Substitutions in a minibinder against acidic leucine-rich nuclear phosphoprotein 32

The target was a vertebrate member of the acidic leucine-rich nuclear phosphoprotein 32 family.

Target sequence: MEMKKRISLELRNRNPAEVAELVVDNCRSSDGEVEGLTDDYTGLEILSMVNVGLSSLSKLPSLPKLRKLEVSDNTISGGLDALAEKCPSLTYLNLSGNKIKDLSTIEPLSCPPLCSLIG

Starting sequence of the 80-residue minibinder: GSHLSRRSRRKRAFFIRILRNMIENNKERLRRLGRAIRAYEKMDPRDRRVRRILRRLRRAYRRSKKDLKFFRAQLRRLLQ

Here is the predicted structure of the unmutated complex.
């Protein structure tokens, strides 16, 4: 099932602002980006998008109350910078089983010497 | 420079918090995997299912140790 459709089904007839927890594991992103979530999810505290084919978190909307994010078993390799701005309340992040090779996007000076040795 | 902008300081603080959480989650995962490995090591080593499960558990344990080492190194760099 496509991610946008799955999120719509999980919402049912509720107002997005009333949703505190959204679990849309094992669906499929059409382009590897987050889709079907909007800035209207102002009360969302827990989001799970496990095994949905994400490659980037760059298009994550502003989720000001999000505390917990599960995005394990995707192919995420970028877009982590967006988390600091979009999810300022985040305290729990699960990135297990992704393609995070380098956290240089967090701090340029923290780029591992391994990258320069390979290049 | 001295250097970090306000935006960079906020990003740094955010990821320090996240790395601490990921380190704690990884430590708990290692404890759970270790207990499971020890339990299966007491079972019949001739059982093919036992051997298969142990291989998966040990592989997961090694990966989690690598992740923990990496997260600690990144946290150390951000705290300096």
């Amino acid at each position: 099932m496509e991610m946008k459709k799955r999120i719509s089904l999980e919402l049912r007839n509720r107002n997005p602002a009333e949703v505190a927890e959204l679990v849309v594991d094992n669906c499929r992103s059409s382009d590897g980006e987050v889709e079907g979530l909007t800035d209207d999810y102002t009360g969302l505290e827990i989001l799970s998008m496990v095994n949905v084919g994400l490659s980037s978190l760059s298009k994550l909307p502003s989720l000001p109350k999000l505390r917990k994010l599960e995005v394990s078993d995707n192919t995420i390799s970028g877009g982590l910078d967006a988390l600091a701005e979009k999810c300022p309340s985040l305290t729990y992040l699960n990135l297990s089983g992704n393609k995070i090779k380098d956290l240089s996007t967090i701090e340029p000076l923290s780029c591992p010497p391994l990258c320069s040795l390979i290049g | 420079g001295s250097h970090l902008s306000r935006r960079s300081r906020r990003k740094r603080a955010f990821f320090i918090r996240i790395l601490r959480n990921m380190i704690e989650n990884n430590k708990e995962r290692l404890r759970r995997l270790g207990r499971a490995i020890r339990a299966y090591e007491k079972m019949d080593p001739r059982d093919r299912r036992v051997r298969r499960i142990l291989r998966r558990l040990r592989r997961a344990y090694r990966r989690s140790k690598k992740d923990l080492k990496f997260f600690r190194a990144q946290l150390r760099r951000l705290l300096q």

All structures and binding effects described here were computed predictions, not measurements.

The first variant changed the binder from F to I at position 15 and from Q to L at position 74. Weaker binding was computed for the pair. F15, on the first helix, had rested against target L80, and Q74, on the second, against target L103. The variant could not be placed reliably on the target, so its contacts were unknown, and neither substitution could be blamed alone.

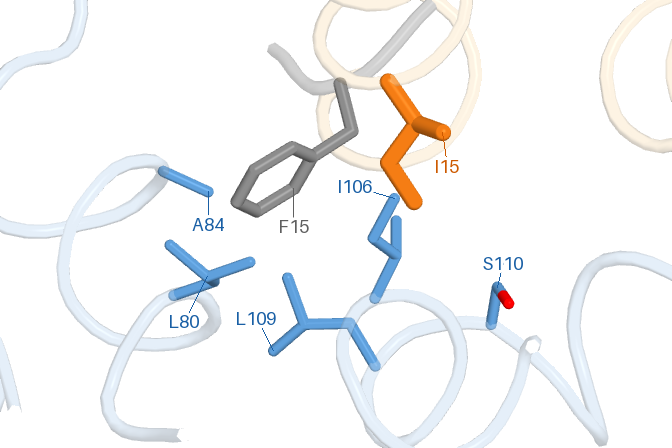
F to I at position 15 near target L80, A84 and I106, with the old side chain gray, the new one orange and target residues blue. In every panel, a dashed line is a polar contact in that particular model; only those that persist from model to model count as bonds in the text.

Changing I to L at position 18, on the first helix, did essentially nothing to predicted binding. I18 had touched target L90, T91 and L93. In a shifted pose, L18 kept the two leucines, while binder F14 gained target P88. An equally large hydrophobic side chain seemed tolerable in this setting, but the parent sequence, the best design so far, stayed unchanged.

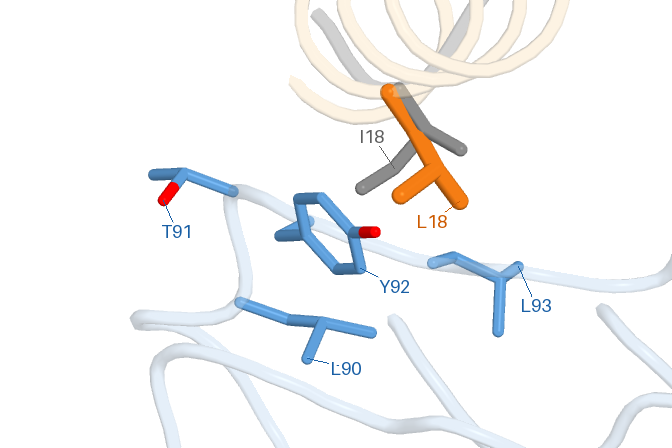
I to L at position 18, with target L90, T91, Y92 and L93.

The expected effect of F to N at position 15 on affinity was detrimental. No dependable binding arrangement emerged, and the substitution was dropped. Asparagine is small and polar, so it was probably a poor replacement for an aromatic ring against the nonpolar side chain of target L80.

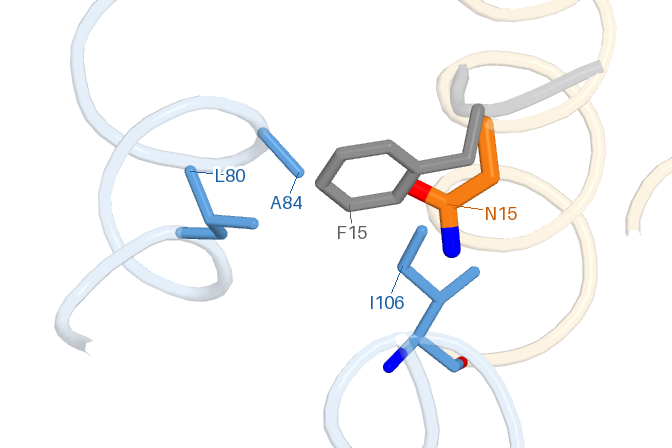
F to N at position 15, laid onto the parent's pose beside target L80, A84 and I106.

After R to N at position 7 and F to I at position 15, the binder was predicted to hold the target more loosely than the parent sequence did. Binder R7, on the first helix, had formed a salt bridge with target E85, which neutral asparagine cannot do, and isoleucine offered target L80 less surface than phenylalanine. Either loss could have mattered, but the pose was too uncertain to tell.

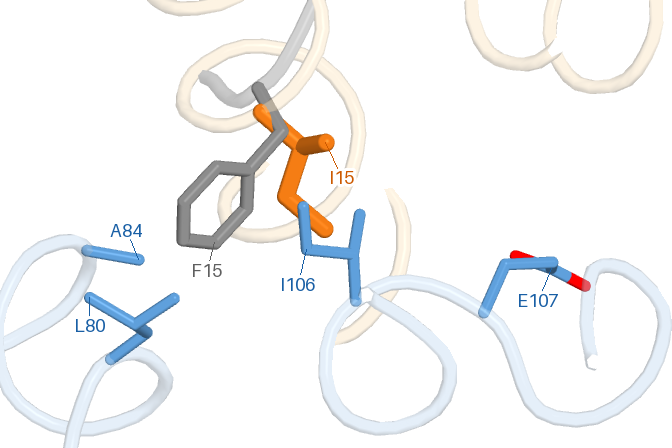
F to I at position 15, laid onto the parent's pose beside target L80, A84, I106 and E107.

The variant with R to W at position 17 was predicted to bind less tightly than the parent sequence. From the first helix, R17 had donated a hydrogen bond to the backbone of target L90. Rigid, bulky tryptophan may have been unable to match arginine's flexible reach, although there was no trustworthy pose to confirm this. The starting design remained the parent.

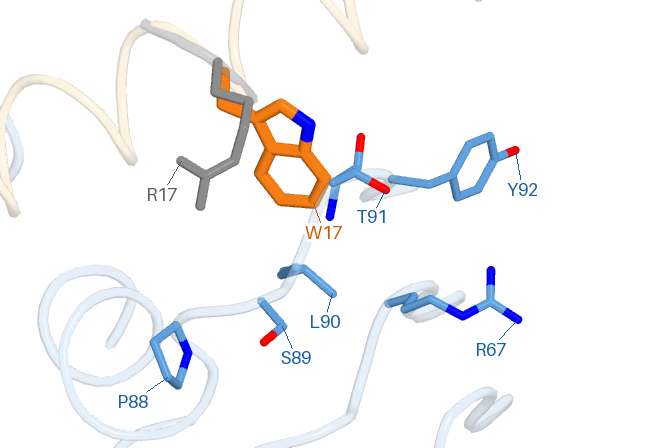
R to W at position 17, laid onto the parent's pose near target P88, S89, L90 and T91.

For F to W at position 15, the computed result was tighter binding. Where F15 had met only target L80, W15 also reached L83, I106 and P108. The pose shifted, bringing binder N21 against target Y92 and binder R29 against target S96. Together with the isoleucine and asparagine variants, this suggested a broad hydrophobic patch best covered by a large aromatic side chain. W15 was carried forward.

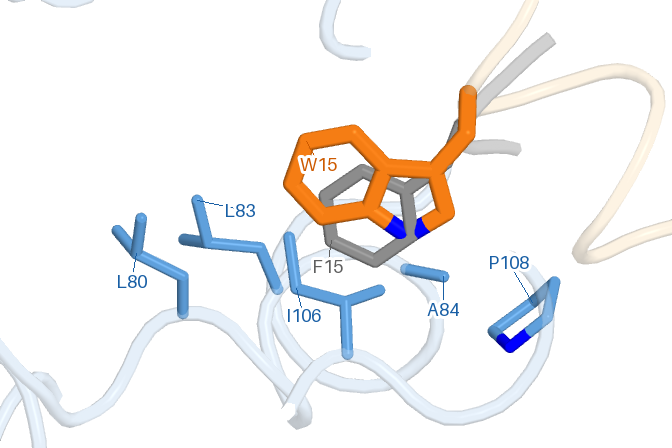
F to W at position 15, with target L80, L83, A84, I106 and P108.

Combining G to S at position 1 with N to E at position 26 improved predicted binding, and both entered the parent sequence. Position 1, at the binder's tip, made no lasting target contact in either form. On the first helix, N26 had only grazed target S96, whereas E26 formed a hydrogen bond with it. The longer acceptor side chain was a plausible source of the gain, but neither substitution was tried alone.

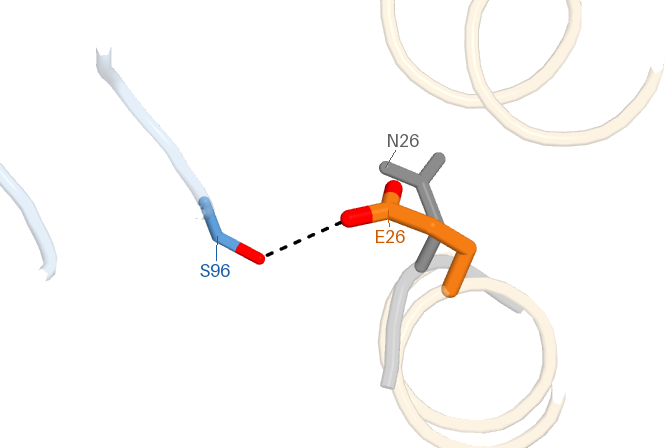
N to E at position 26, with target S96.

With K to L at position 11 and F to M at position 14, both on the first helix, the modelled hold on the target became far looser. K11 had made salt bridges with target E85 and E107, which uncharged L11 could not keep. F14 had lain against target L83, A84 and L90, while M14 retained only A84. Binder R17 also lost its backbone hydrogen bond, and that of binder N21 moved from target L93 to T91. The missing charge and the missing ring may both have contributed, and the pair was discarded.

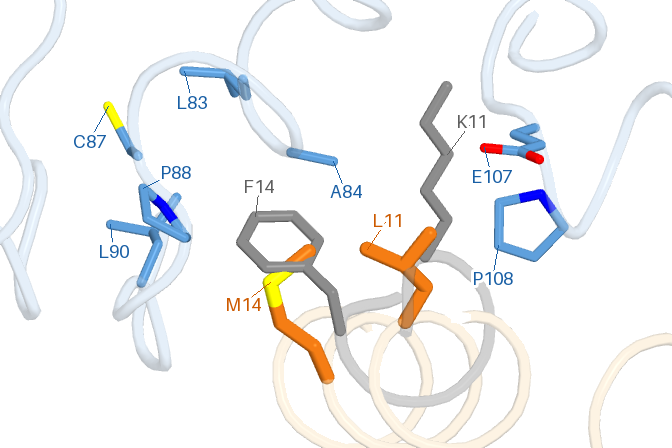
F to M at position 14 and K to L at position 11, with target L83, A84, L90, E107 and P108.

A variant carrying L to E at position 4 and K to E at position 11 was expected to bind less tightly than the parent sequence. Position 4, early in the first helix, had no stable target contact before or after. E11 lost both of lysine's salt bridges and merely brushed target A84 and P108. A negative charge near target E85 and E107 was the likelier cause, though it was not isolated. Neither substitution was kept.

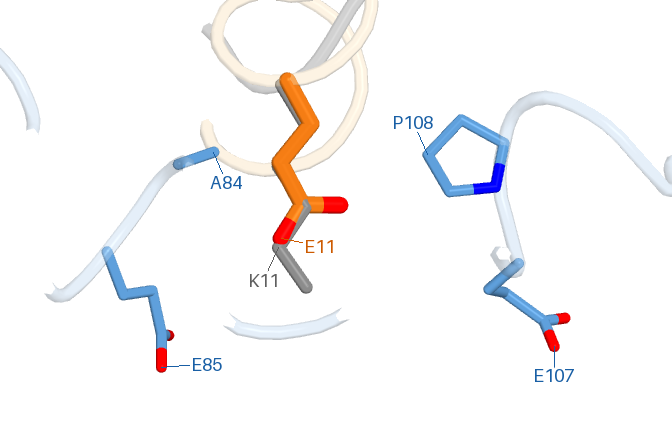
K to E at position 11, with target A84, E85, E107 and P108.

Pairing I to L at position 18 with E to T at position 26 gave weaker computed binding. L18 kept isoleucine's contacts and added target Y92, but the shorter T26 lost the hydrogen bond to target S96. The pose moved, breaking the salt bridge from binder K11 to target E107 and separating binder W15 from target P108. These losses apparently outweighed the added contact, and the parent sequence stood.

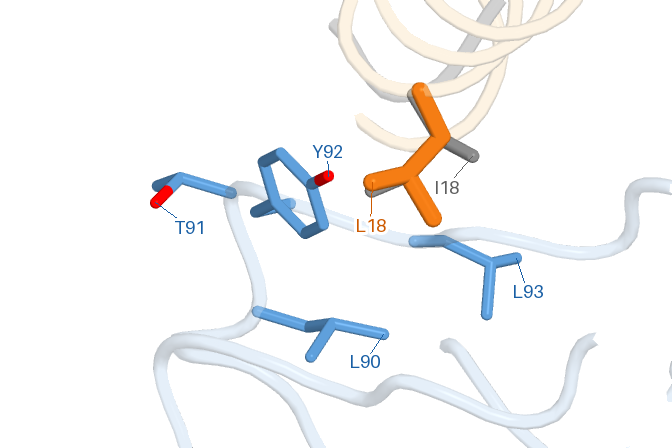
I to L at position 18, with target L90 through L93.

Substituting F to L at position 14 greatly reduced predicted binding and was not retained. Like methionine before it, leucine touched target A84 but lost L83 and L90. Binder R17 gave up its hydrogen bond to target L90, and binder I18 came away from target L90 and T91. Hydrophobicity alone therefore seemed insufficient here, and the flat ring probably helped seat the neighboring side chains too.

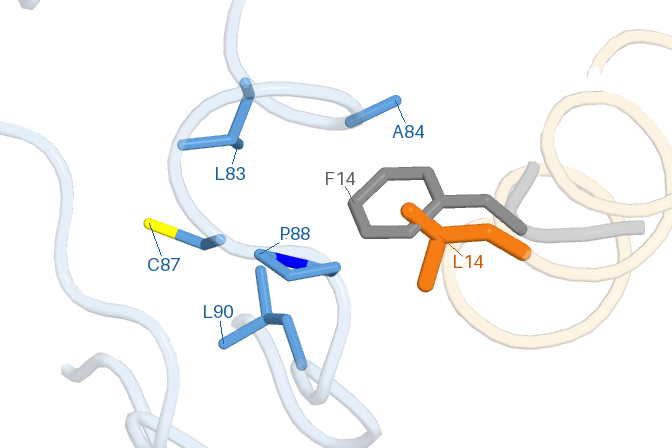
F to L at position 14, with target L83, A84, C87, P88 and L90.

The predicted effect of F to Y at position 14 on affinity was beneficial. Y14 preserved the contacts with target L83, A84 and L90, added P88, and formed hydrogen bonds to the backbone of target L83 and C87. Binder N25 also gained target N94, and binder F70 gained target K101. Tyrosine likely suited the site because it kept the ring while offering a hydroxyl to nearby backbone groups. Y14 joined the parent sequence.

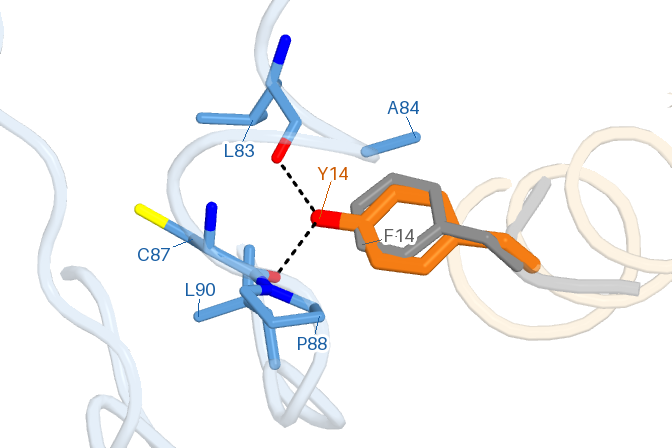
F to Y at position 14, with target L83, A84, C87, P88 and L90.

After N to L at position 21, on the first helix, the binder was predicted to hold on far more loosely. N21 had leaned on target Y92 and hydrogen-bonded to the backbone of target L93, both in a strand. Leucine is similar in size but has no polar group for such a bond. That was a reasonable explanation, although the rejected variant gave no reliable pose to inspect.

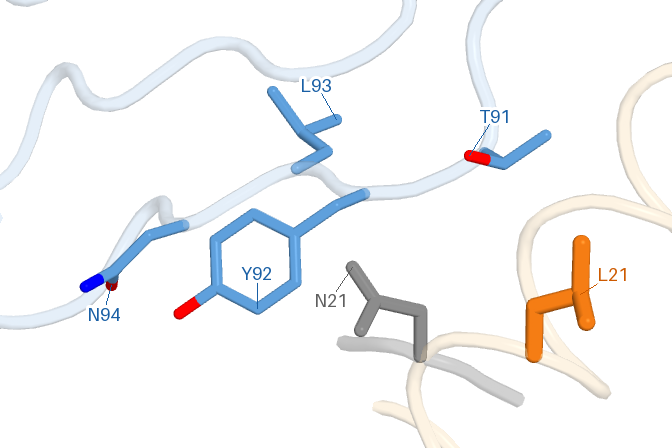
N to L at position 21, with target T91, Y92, L93 and N94.

The variant with R to Y at position 29, further along the first helix, was computed to bind more tightly and became the parent sequence. R29 had formed a salt bridge with target D73 and touched S96. Y29 made a hydrogen bond to D73 instead and lay against both S96 and G97. Fitting a ring against this target loop, while keeping a polar link, apparently more than repaid the lost charge pair.

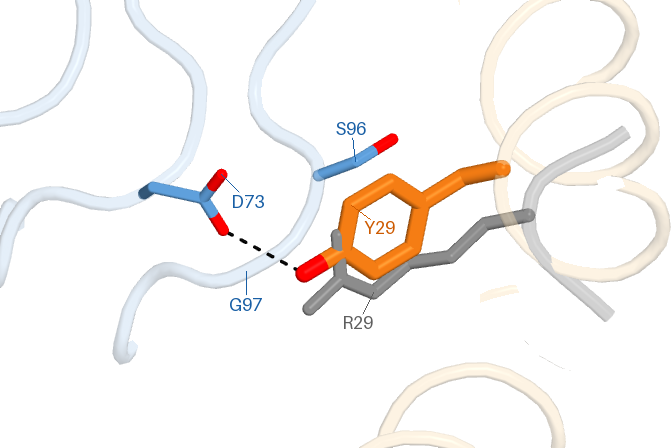
R to Y at position 29, with target D73, S96 and G97.

For I to L at position 18 together with F to Y at position 71, much weaker binding was computed, and neither was kept. L18 met the same target residues as I18. On the second helix, F71 had skimmed target I100, and Y71 skimmed both L95 and I100. Binder L78 lost target P108, but these modest changes did not explain so large a drop.

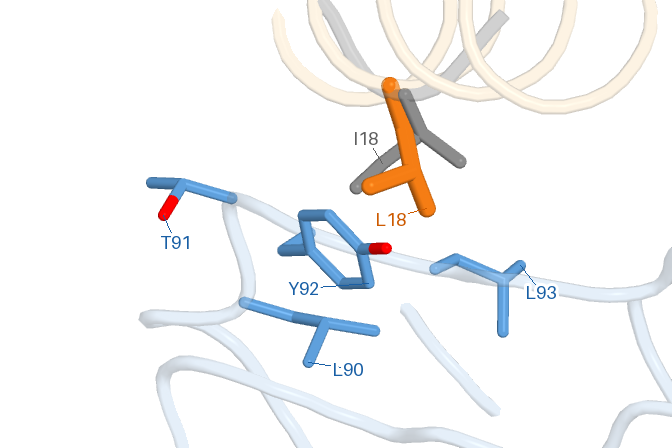
I to L at position 18, beside target L90, T91, Y92 and L93.

Changing R to Q at position 63, on the second helix, left predicted binding essentially unaltered. Both side chains made only glancing contact with target N98, which suggested that the charge at this peripheral position contributed little. The parent sequence kept R63.

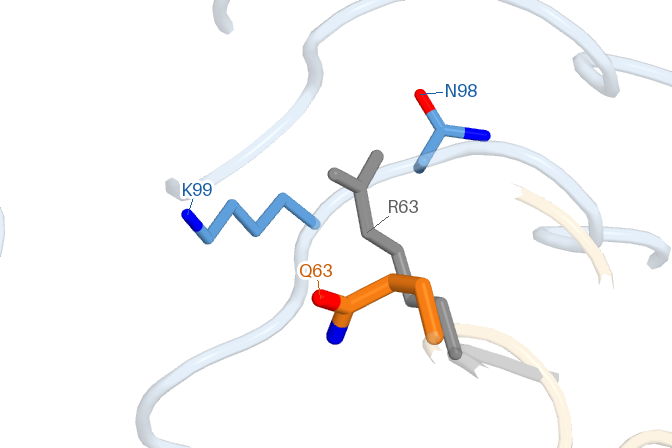
R to Q at position 63, with target N98 and K99.

Tried alone on the current parent sequence, I to L at position 18 had a detrimental effect on expected affinity. L18 added target Y92 to isoleucine's contacts and binder K11 gained target A84, while binder F70 lost target D102. The contacts offered no clear cause. Since the same substitution had been neutral in the starting design, the remodelled interface may have become more sensitive to side-chain branching. I18 stayed.

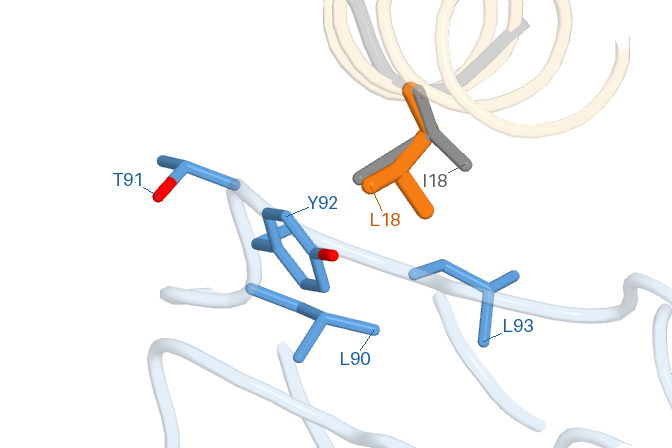
I to L at position 18, with the old binder laid onto the new pose beside target L90 through L93.

After N to T at position 21 and R to Q at position 63, the modelled hold was looser than that of the parent sequence. T21 kept target Y92 and the hydrogen bond to the L93 backbone, and Q63 settled against target K99. Elsewhere, binder K11, E26 and F70 lost their respective salt bridge to target E107, hydrogen bond to S96 and contact with D102. Because Q63 alone had been neutral, threonine was the likelier cause, perhaps by altering how the helix sat.

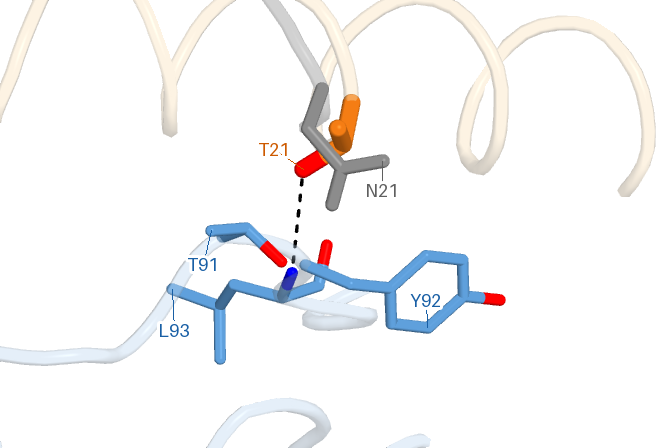
N to T at position 21, with target T91, Y92 and L93.

The best design overall carried G to S at position 1, F to Y at position 14, F to W at position 15, N to E at position 26 and R to Y at position 29. It was predicted to bind far better than the starting design, with a confidently modelled interface.

Final sequence: SSHLSRRSRRKRAYWIRILRNMIENEKEYLRRLGRAIRAYEKMDPRDRRVRRILRRLRRAYRRSKKDLKFFRAQLRRLLQ

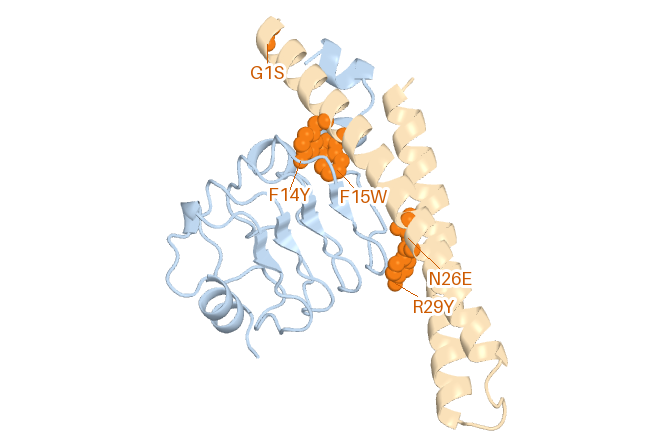
The whole final complex, with the target pale blue, the binder pale orange and side chains that differ from the start as orange spheres.

Against this target, the predictions favored an interface carried mainly by the binder's first helix, with two aromatic residues at its center. Position 14 did best with tyrosine, which covered target L83, A84, P88 and L90 while bonding to the backbone. Position 15 did best with tryptophan, which spanned target L80, L83, I106 and P108. Beside them, isoleucine at position 18 suited target L90, T91 and L93.

Around that center, the favored design had positive charges at positions 7 and 11, both facing target E85 and the latter also E107. Binder R17 and N21 hydrogen-bonded to the target's backbone, while E26 and Y29 bonded to target S96 and D73, respectively. Binder M22 and N25 added contacts along the target strand, and F70, Q74, R77 and L78 on the second helix met the target around L103 and L109, though none of these six was varied alone.

The predictions argued against nonaromatic residues at positions 14 and 15, tryptophan at 17, leucine or probably threonine at 21, and leucine at 18 once the interface had changed. Variants that removed the positive charge at 7 or 11, or shortened E26, also fared worse, although that evidence came only from paired substitutions.